# Substitutions in a minibinder against phosphopantetheine adenylyltransferase

The target was phosphopantetheine adenylyltransferase from Chloroflexota.

Target sequence: MTVAMYPGRFDPATNGHLDIVTRAAAVFDQVIVAVAASSSSLFTTEERTDLFREAVKHLDNVSVITFSGLTVDAARAHGANALVRGLRAVTDFHVEFDMALMNRKMAGDIESVFMMTAAEHLFISATRIRELAGFGRDVKDLVPLAVNEALLKKFADRH

Starting binder sequence: GPGSPEDEIIRHALQIKASREFLKYLLEAYKIVQAYKKGKSKGKSLEDLKKKVRKRLKKMEKYAKEAKDLGYRPEVLDEMEGSMDYHREFIAQ

The predicted pose of the binder on its target:
């Protein structure tokens, strides 16, 4: 049984993140989305977790958890044997490669798997989404429906 | 100027160096904590182990700050922060 963990901040989840989860769900028997706890985010950890759960409720083999501390400890605690990371550009790879090597040194039984997002999602980042939504720009085509609604609510109080 | 091919190569090399220094001290601290958890810290008090981990944690904090200044992606910075928090919890016990 293959279990992959997809860790991230997801502040918020984007259609690029959803593409990676969907691709991982087609390859692995189970996928665990692991939302990193953070005090400096637009959405609370609970909000980010709930939004991701809604976005992937149609995927039978995907679950969403929160975690803090070491990514490899979260993977072990949940029986994951792979860590999935998304790639958007070649410049991302060098740092991601080093992080993957360290995770392997800390947990040699957990493999890092890199997945490329689809070309139409290459320009989507959570940082860019927060910026666009903060300026009042429509991002409905770039994020899941519930995420777009949550962004509208979050920035409605900032007029 | 900034954004030239040469400047980009230098910035990229500095990014790689910062992550490798951070990961060096992370691995050293992690080994100390794992040895303690496995009962393999022979003759060393918990306070001595905390001091050794704190020394490495300060190095990790230095290189995490450099990584942030060099424009690392938020997800990498978050993972670095989580690994430092793991060791902060050890020190705080």
């Amino acid at each position: 049984m293959t279990v992959a963990m997809y860790p991230g901040r997801f502040d918020p989840a984007t259609n690029g993140h959803l593409d990676i989860v969907t691709r991982a769900a087609a390859v692995f028997d189970q996928v665990i989305v692991a939302v990193a706890a953070s005090s400096s985010s637009l959405f609370t950890t609970e909000e980010r977790t709930d939004l991701f759960r809604e976005a992937v409720k149609h995927l039978d083999n995907v679950s969403v958890i929160t975690f803090s501390g070491l990514t490899v400890d979260a993977a072990r605690a949940h029986g994951a044997n792979a860590l999935v990371r998304g790639l958007r550009a070649v410049t991302d790879f060098h740092v991601e490669f080093d992080m993957a090597l360290m995770n392997r040194k800390m947990a040699g039984d957990i493999e890092s798997v890199f997945m490329m997002t689809a070309a139409e999602h290459l320009f989507i980042s959570a940082t860019r989404i927060r910026e666009l939504a903060g300026f009042g720009r429509d991002v409905k085509d770039l994020v899941p429906l519930a995420v777009n609604e949550a962004l509208l609510k979050k920035f409605a109080d900032r007029h | 100027g900034p954004g030239s091919p040469e400047d980009e190569i230098i910035r990229h090399a500095l990014q790689i160096k910062a992550s490798r220094e951070f990961l060096k001290y992370l691995l050293e601290a992690y080994k100390i904590v794992q040895a303690y958890k496995k009962g393999k810290s022979k003759g060393k008090s918990l306070e001595d182990l905390k001091k050794k981990v704190r020394k490495r944690l300060k190095k990790m904090e230095k290189y995490a700050k450099e990584a942030k200044d060099l424009g690392y992606r938020p997800e990498v910075l978050d993972e670095m922060e989580g690994s430092m928090d793991y060791h902060r919890e050890f020190i705080a016990q």

Every structure and binding outcome described here was predicted by computer, and none was measured.

## Trial 1: K24R

Replacing lysine with arginine in the binder's first helix, K24R, left the ranking about where it was. Neither side chain made lasting contact with the target, and the starting design remained the running best.

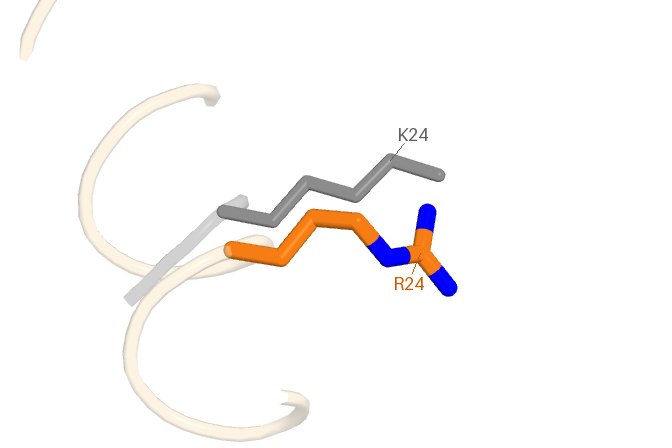
K24R, with the old side chain in gray and the new one in orange; target residues, blue in close-ups, are too distant to appear here. The close-ups each come from a single predicted structure, whose polar contacts are dashed; the description keeps to bonds found in a majority of the models.

## Trial 2: P74E

P74E, at the beginning of the third helix, made a better predicted binder. The proline had only grazed the target's R9 and T127. The glutamate lay against R9, formed salt bridges with it and with target R130, and hydrogen-bonded to T127. Placing a negative charge in this basic patch probably explained the gain, and the variant became the running best.

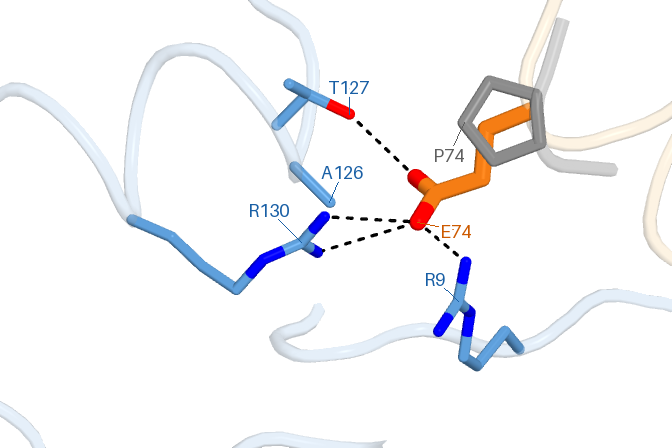
P74E with target residues R9, A126, T127 and R130.

## Trial 3: R73S

In the loop just before that helix, R73S ranked level with the running best and was not kept. The arginine had formed salt bridges with the target's D92 and E96 and a hydrogen bond to its G86 backbone, whereas serine only brushed E96. Arginine had also sat near the positively charged target R88, so relief from that repulsion may have offset the losses.

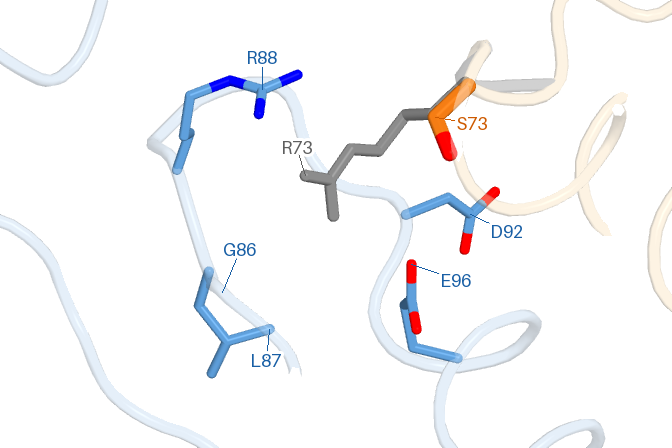
R73S with target residues G86, R88, D92 and E96.

## Trial 4: R20I

With R20I in the first helix, the design ranked far lower than the running best. The arginine's salt bridge to target D98 disappeared, and isoleucine found no stable contact in its place. Binder L23 also lost touch with target M99, although binder L27 reached target K105. The size of the drop suggested that the charge pair helped anchor this helix, and R20 stayed.

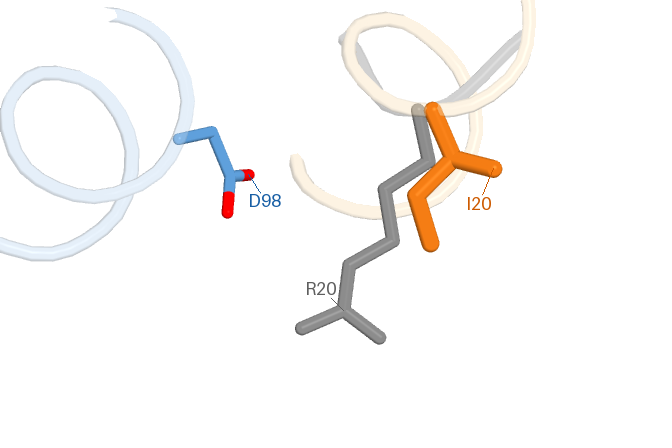
R20I with target residue D98.

## Trial 5: P5D

P5D, near the start of the first helix, made no appreciable difference and was set aside. Neither proline nor aspartate engaged the target consistently. A hydrogen bond from binder S19 to target D98 vanished at no apparent cost.

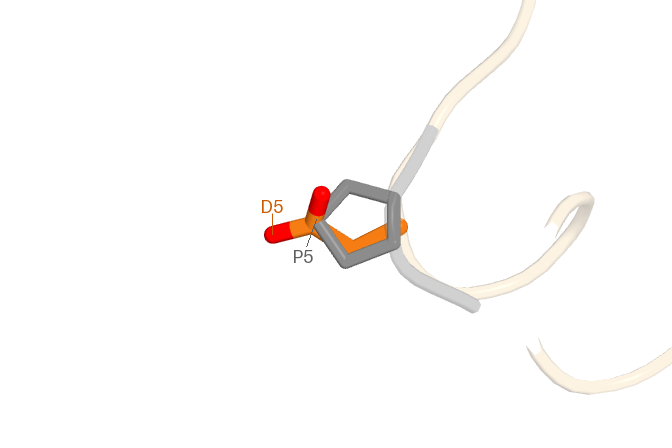
P5D, with no target residue near enough to be shown.

## Trial 6: Y30V

Farther along the first helix, Y30V gave a poorer predicted binder. Tyrosine had rested against both L70 and M106 of the target, while the shorter valine reached only M106. Elsewhere, binder R73 lost its salt bridge to target D92. A large side chain seemed necessary to span the hydrophobic pair, and the running best kept Y30.

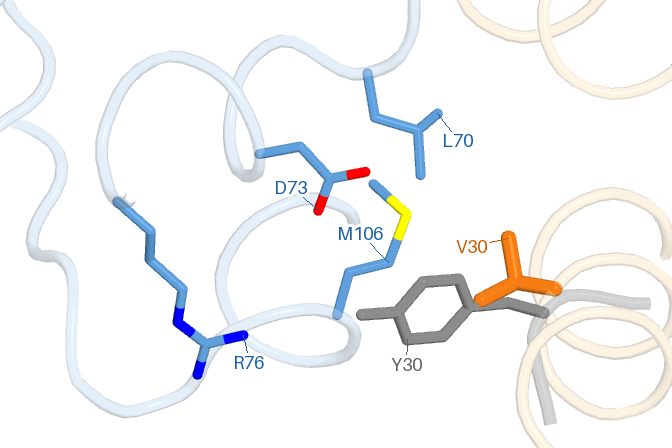
Y30V with target residues L70, D73, R76 and M106.

## Trial 7: E79Y

The third-helix substitution E79Y ranked higher than the running best. Glutamate had formed a salt bridge with target R85, touched target M99 and hydrogen-bonded to target N103. Tyrosine gave up the salt bridge but preserved the other interactions and also settled against N103. Nearby, binder R73 now lay close to the like-charged R85.

A ring tipped with a hydroxyl offers both a broad surface and a hydrogen-bonding group, which plausibly suited this partly nonpolar site. E79Y joined P74E in the running best.

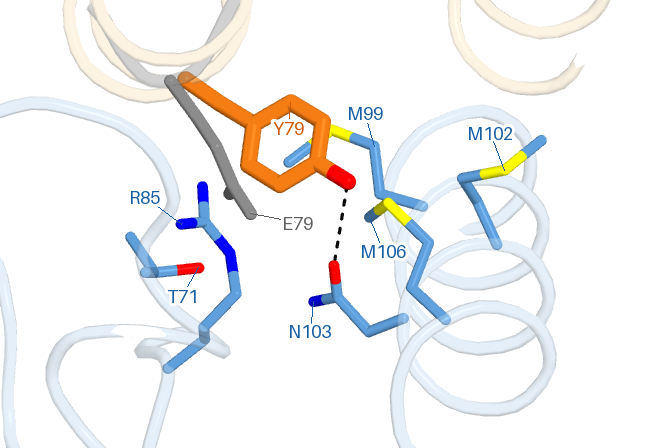
E79Y with target residues R85, M99, M102 and N103.

## Trial 8: Y79M

Changing the same position again, Y79M, produced a much poorer predicted binder. Methionine maintained contact with target M99 but lost both the packing and the hydrogen bond with target N103. Glutamate and tyrosine had each supplied that bond, so hydrophobic contact alone appeared insufficient here. Y79 was retained.

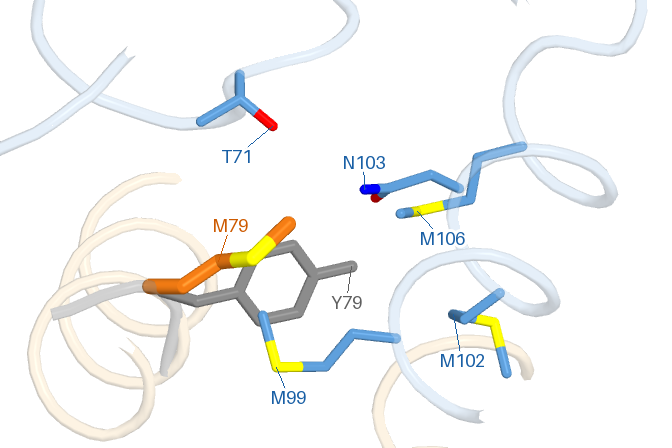
Y79M with target residues T71, M99, M102, N103 and M106.

## Trial 9: D78E

D78E lengthened an acidic side chain in the third helix, and the design ranked lower. Aspartate had formed a salt bridge with target R9. Glutamate still touched R9 and reached target A36, but the bridge was gone, as was the one between binder E74 and R9. The extra methylene probably upset the geometry of this charged cluster, and D78 stayed.

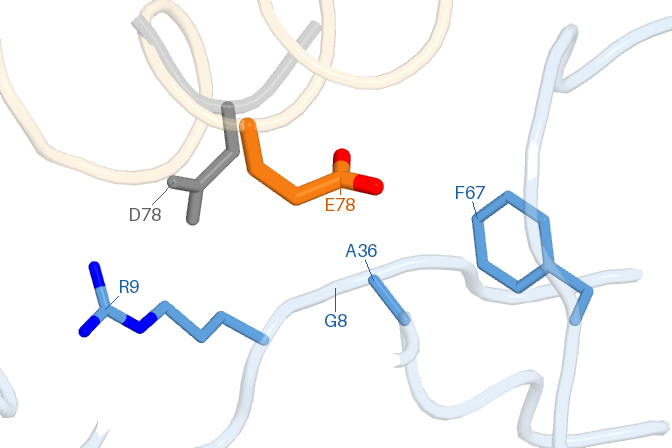
D78E with target residues G8, R9, A36 and F67.

## Trial 10: R73N

Back in the loop, R73N ranked below the running best and was dropped. Asparagine hydrogen-bonded to target D92 but could not replace arginine's salt bridges to the target's D92 and E96, or its bond to the target's G86 backbone. Those losses may have caused the decline, yet serine had given up the same interactions without penalty. That earlier trial preceded E79Y, so the arginine's value may have depended on its surroundings.

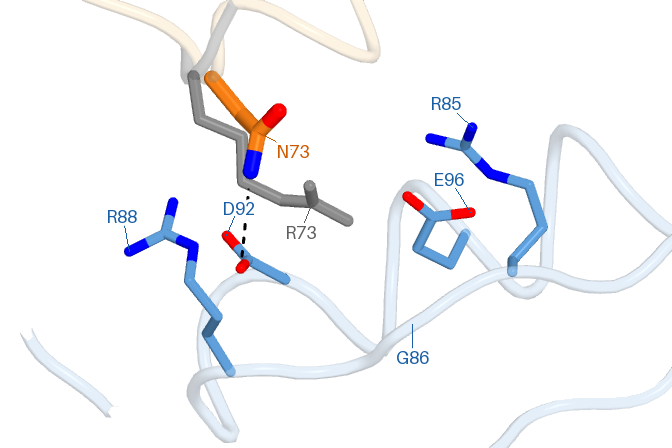
R73N with target residues R85, G86, R88, D92 and E96.

## Trial 11: Y86F

Predicted binding was essentially unchanged by Y86F, in the binder's third helix. Both rings leaned on target L70, which suggested that the hydroxyl contributed little. The running best kept its tyrosine.

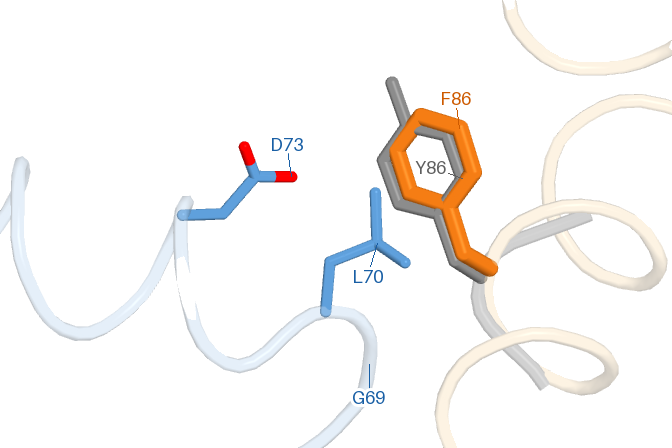
Y86F with target residues G69, L70 and D73.

## Trial 12: R73Y

An aromatic residue in the loop, R73Y, made a poorer predicted binder than the running best. Tyrosine lay against the target's D92 and V95 but formed no salt bridges. Binder I16 also parted from target H94, and binder V76 from target M99. As with asparagine, a neutral side chain seemed an inadequate partner for the target's acidic D92 and E96 once Y79 was in the binder. R73 remained.

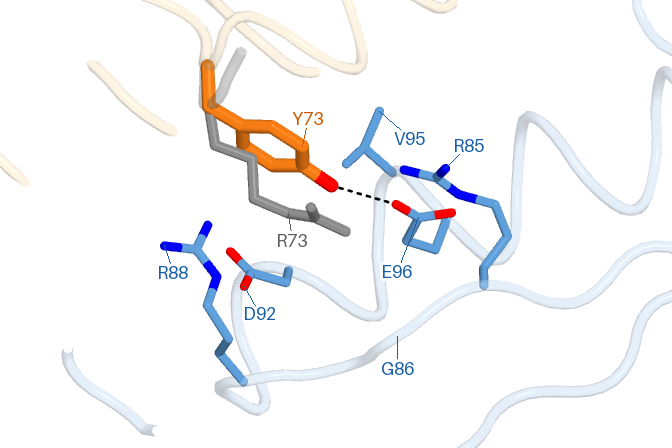
R73Y with target residues R88, D92, V95 and E96.

## Trial 13: I16S

I16S, in the first helix, ranked about the same and was not carried forward. Isoleucine had rested against target H94, which the smaller serine hardly reached. That contact apparently added little to predicted binding.

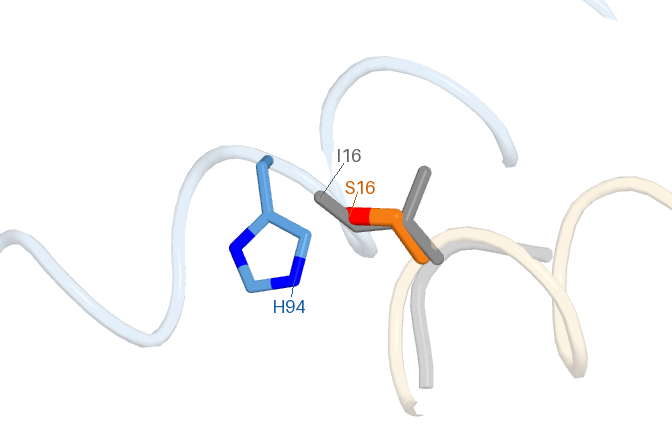
I16S with target residue H94.

## Trial 14: Y72Q

The design ranked higher with the loop substitution Y72Q. Tyrosine had sat against target V95, whereas glutamine only skimmed it. Elsewhere, binder R20 took over from binder H12 as a hydrogen-bond partner of target H94, and binder R73 lost its bond to the target's G86 backbone. These contacts did not clearly explain the improvement. Y72Q entered the running best alongside P74E and E79Y.

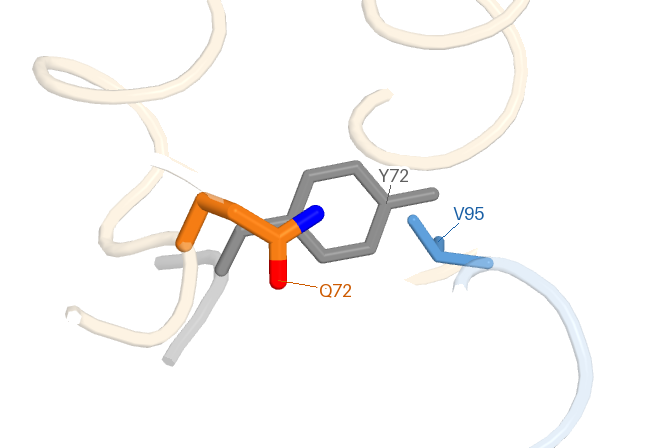
Y72Q with target residue V95.

## Trial 15: G82H

G82H added a side chain to the third helix and yielded a poorer predicted binder. Glycine had made only glancing contact with the target's G69 and L70. Histidine pressed against target residues A36, A37, F67, S68 and G69, hydrogen-bonding to the backbones of A37 and G69. Meanwhile, binder E75 lost its backbone hydrogen bond to target R85. Accommodating the ring may have shifted the helix enough to outweigh the new contacts, and G82 stayed.

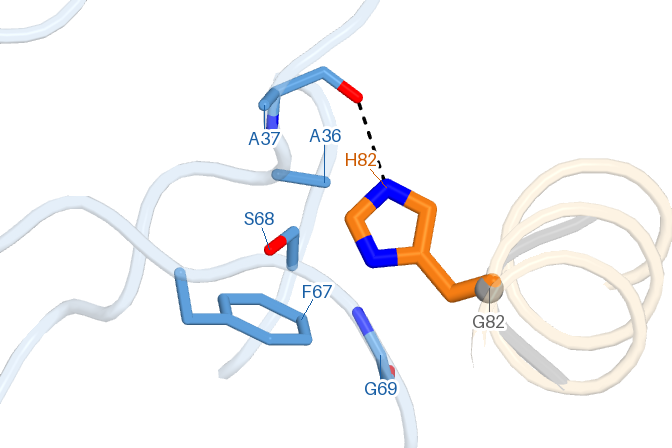
G82H with target residues A36, A37, F67, S68 and G69.

## Trial 16: S19L

The ranking held steady with S19L in the first helix. Serine had touched target V95, and leucine extended that contact to target M99. Losses elsewhere, including the hydrogen bond between binder R20 and target H94, may have cancelled any benefit. The substitution was not kept.

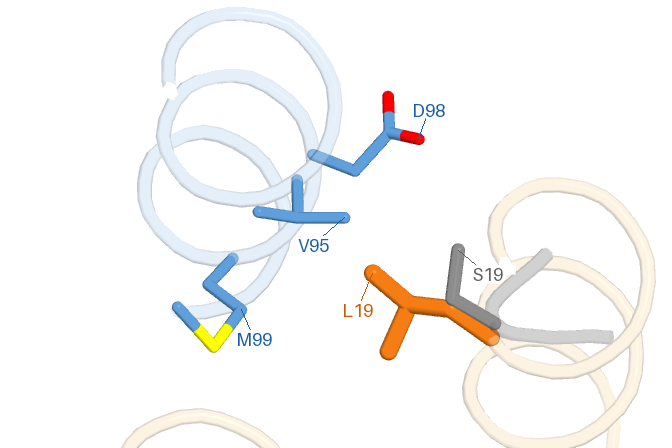
S19L with target residues V95, D98 and M99.

## Trial 17: H12N

H12N, also in the first helix, gave neither a better nor a poorer predicted binder. Histidine had lain against target T91, which asparagine scarcely met, and binder R20 again lost its hydrogen bond to target H94. Neither interaction appeared essential, and the running best was unchanged.

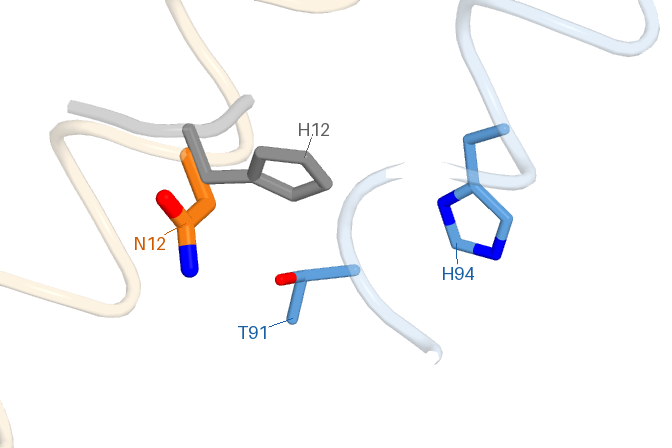
H12N with target residues T91 and H94.

## Trial 18: E75R

Reversing a charge in the third helix with E75R lowered the ranking. Glutamate had formed a salt bridge with target R88 and a backbone hydrogen bond with target R85. Arginine instead paired with target E96 and lay against the target's M99 and R85, bringing its positive charge close to that of R85. This repulsion and the lost interactions probably outweighed the new salt bridge, and E75 was retained.

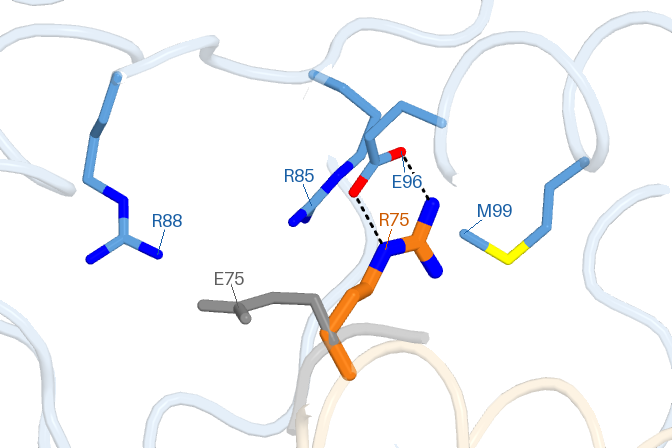
E75R with target residues R85, R88, E96 and M99.

## The design with Y72Q, P74E and E79Y

The best design overall carried Y72Q, P74E and E79Y. It ranked far higher than the starting design, and its interface was predicted with confidence.

Final binder sequence: GPGSPEDEIIRHALQIKASREFLKYLLEAYKIVQAYKKGKSKGKSLEDLKKKVRKRLKKMEKYAKEAKDLGQREEVLDYMEGSMDYHREFIAQ

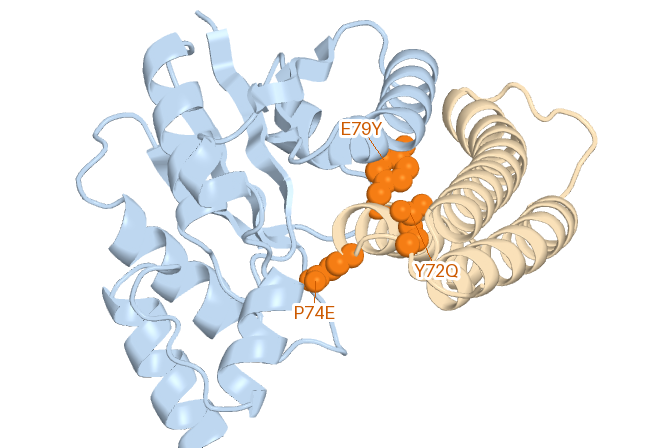
The whole final complex, with the target in pale blue, the binder in pale orange and the side chains changed by Y72Q, P74E and E79Y as orange spheres.

## What this target wants from a binder

The predictions favored well-placed complementary charges. On the binder's third helix, that meant E74 facing the target's R9 and R130, E75 facing target R88, and the short D78 beside target R9. On the first helix, R20 paired with target D98 and was very costly to replace with isoleucine. In the loop, arginine at 73 was preferred opposite the target's D92 and E96, at least in designs carrying Y79.

Against the target's more nonpolar surface, the predictions favored large aromatic side chains: binder Y30 spanning target L70 and M106, and binder Y79 covering target M99 while hydrogen-bonding to target N103. Binder L23, L26 and L27 surrounded target M102, though they were never varied. Glutamine was preferred to tyrosine at binder position 72 for unclear reasons, while positions 5, 12, 16, 19, 24 and 86 tolerated the substitutions tried.

The binder changes to avoid, by these predictions, were removing the charge at 20, shrinking 30, placing a positive charge at 75, lengthening the acid at 78, giving up the hydrogen bond at 79 and adding bulk at 82. Extra contacts alone did not make a better predicted binder.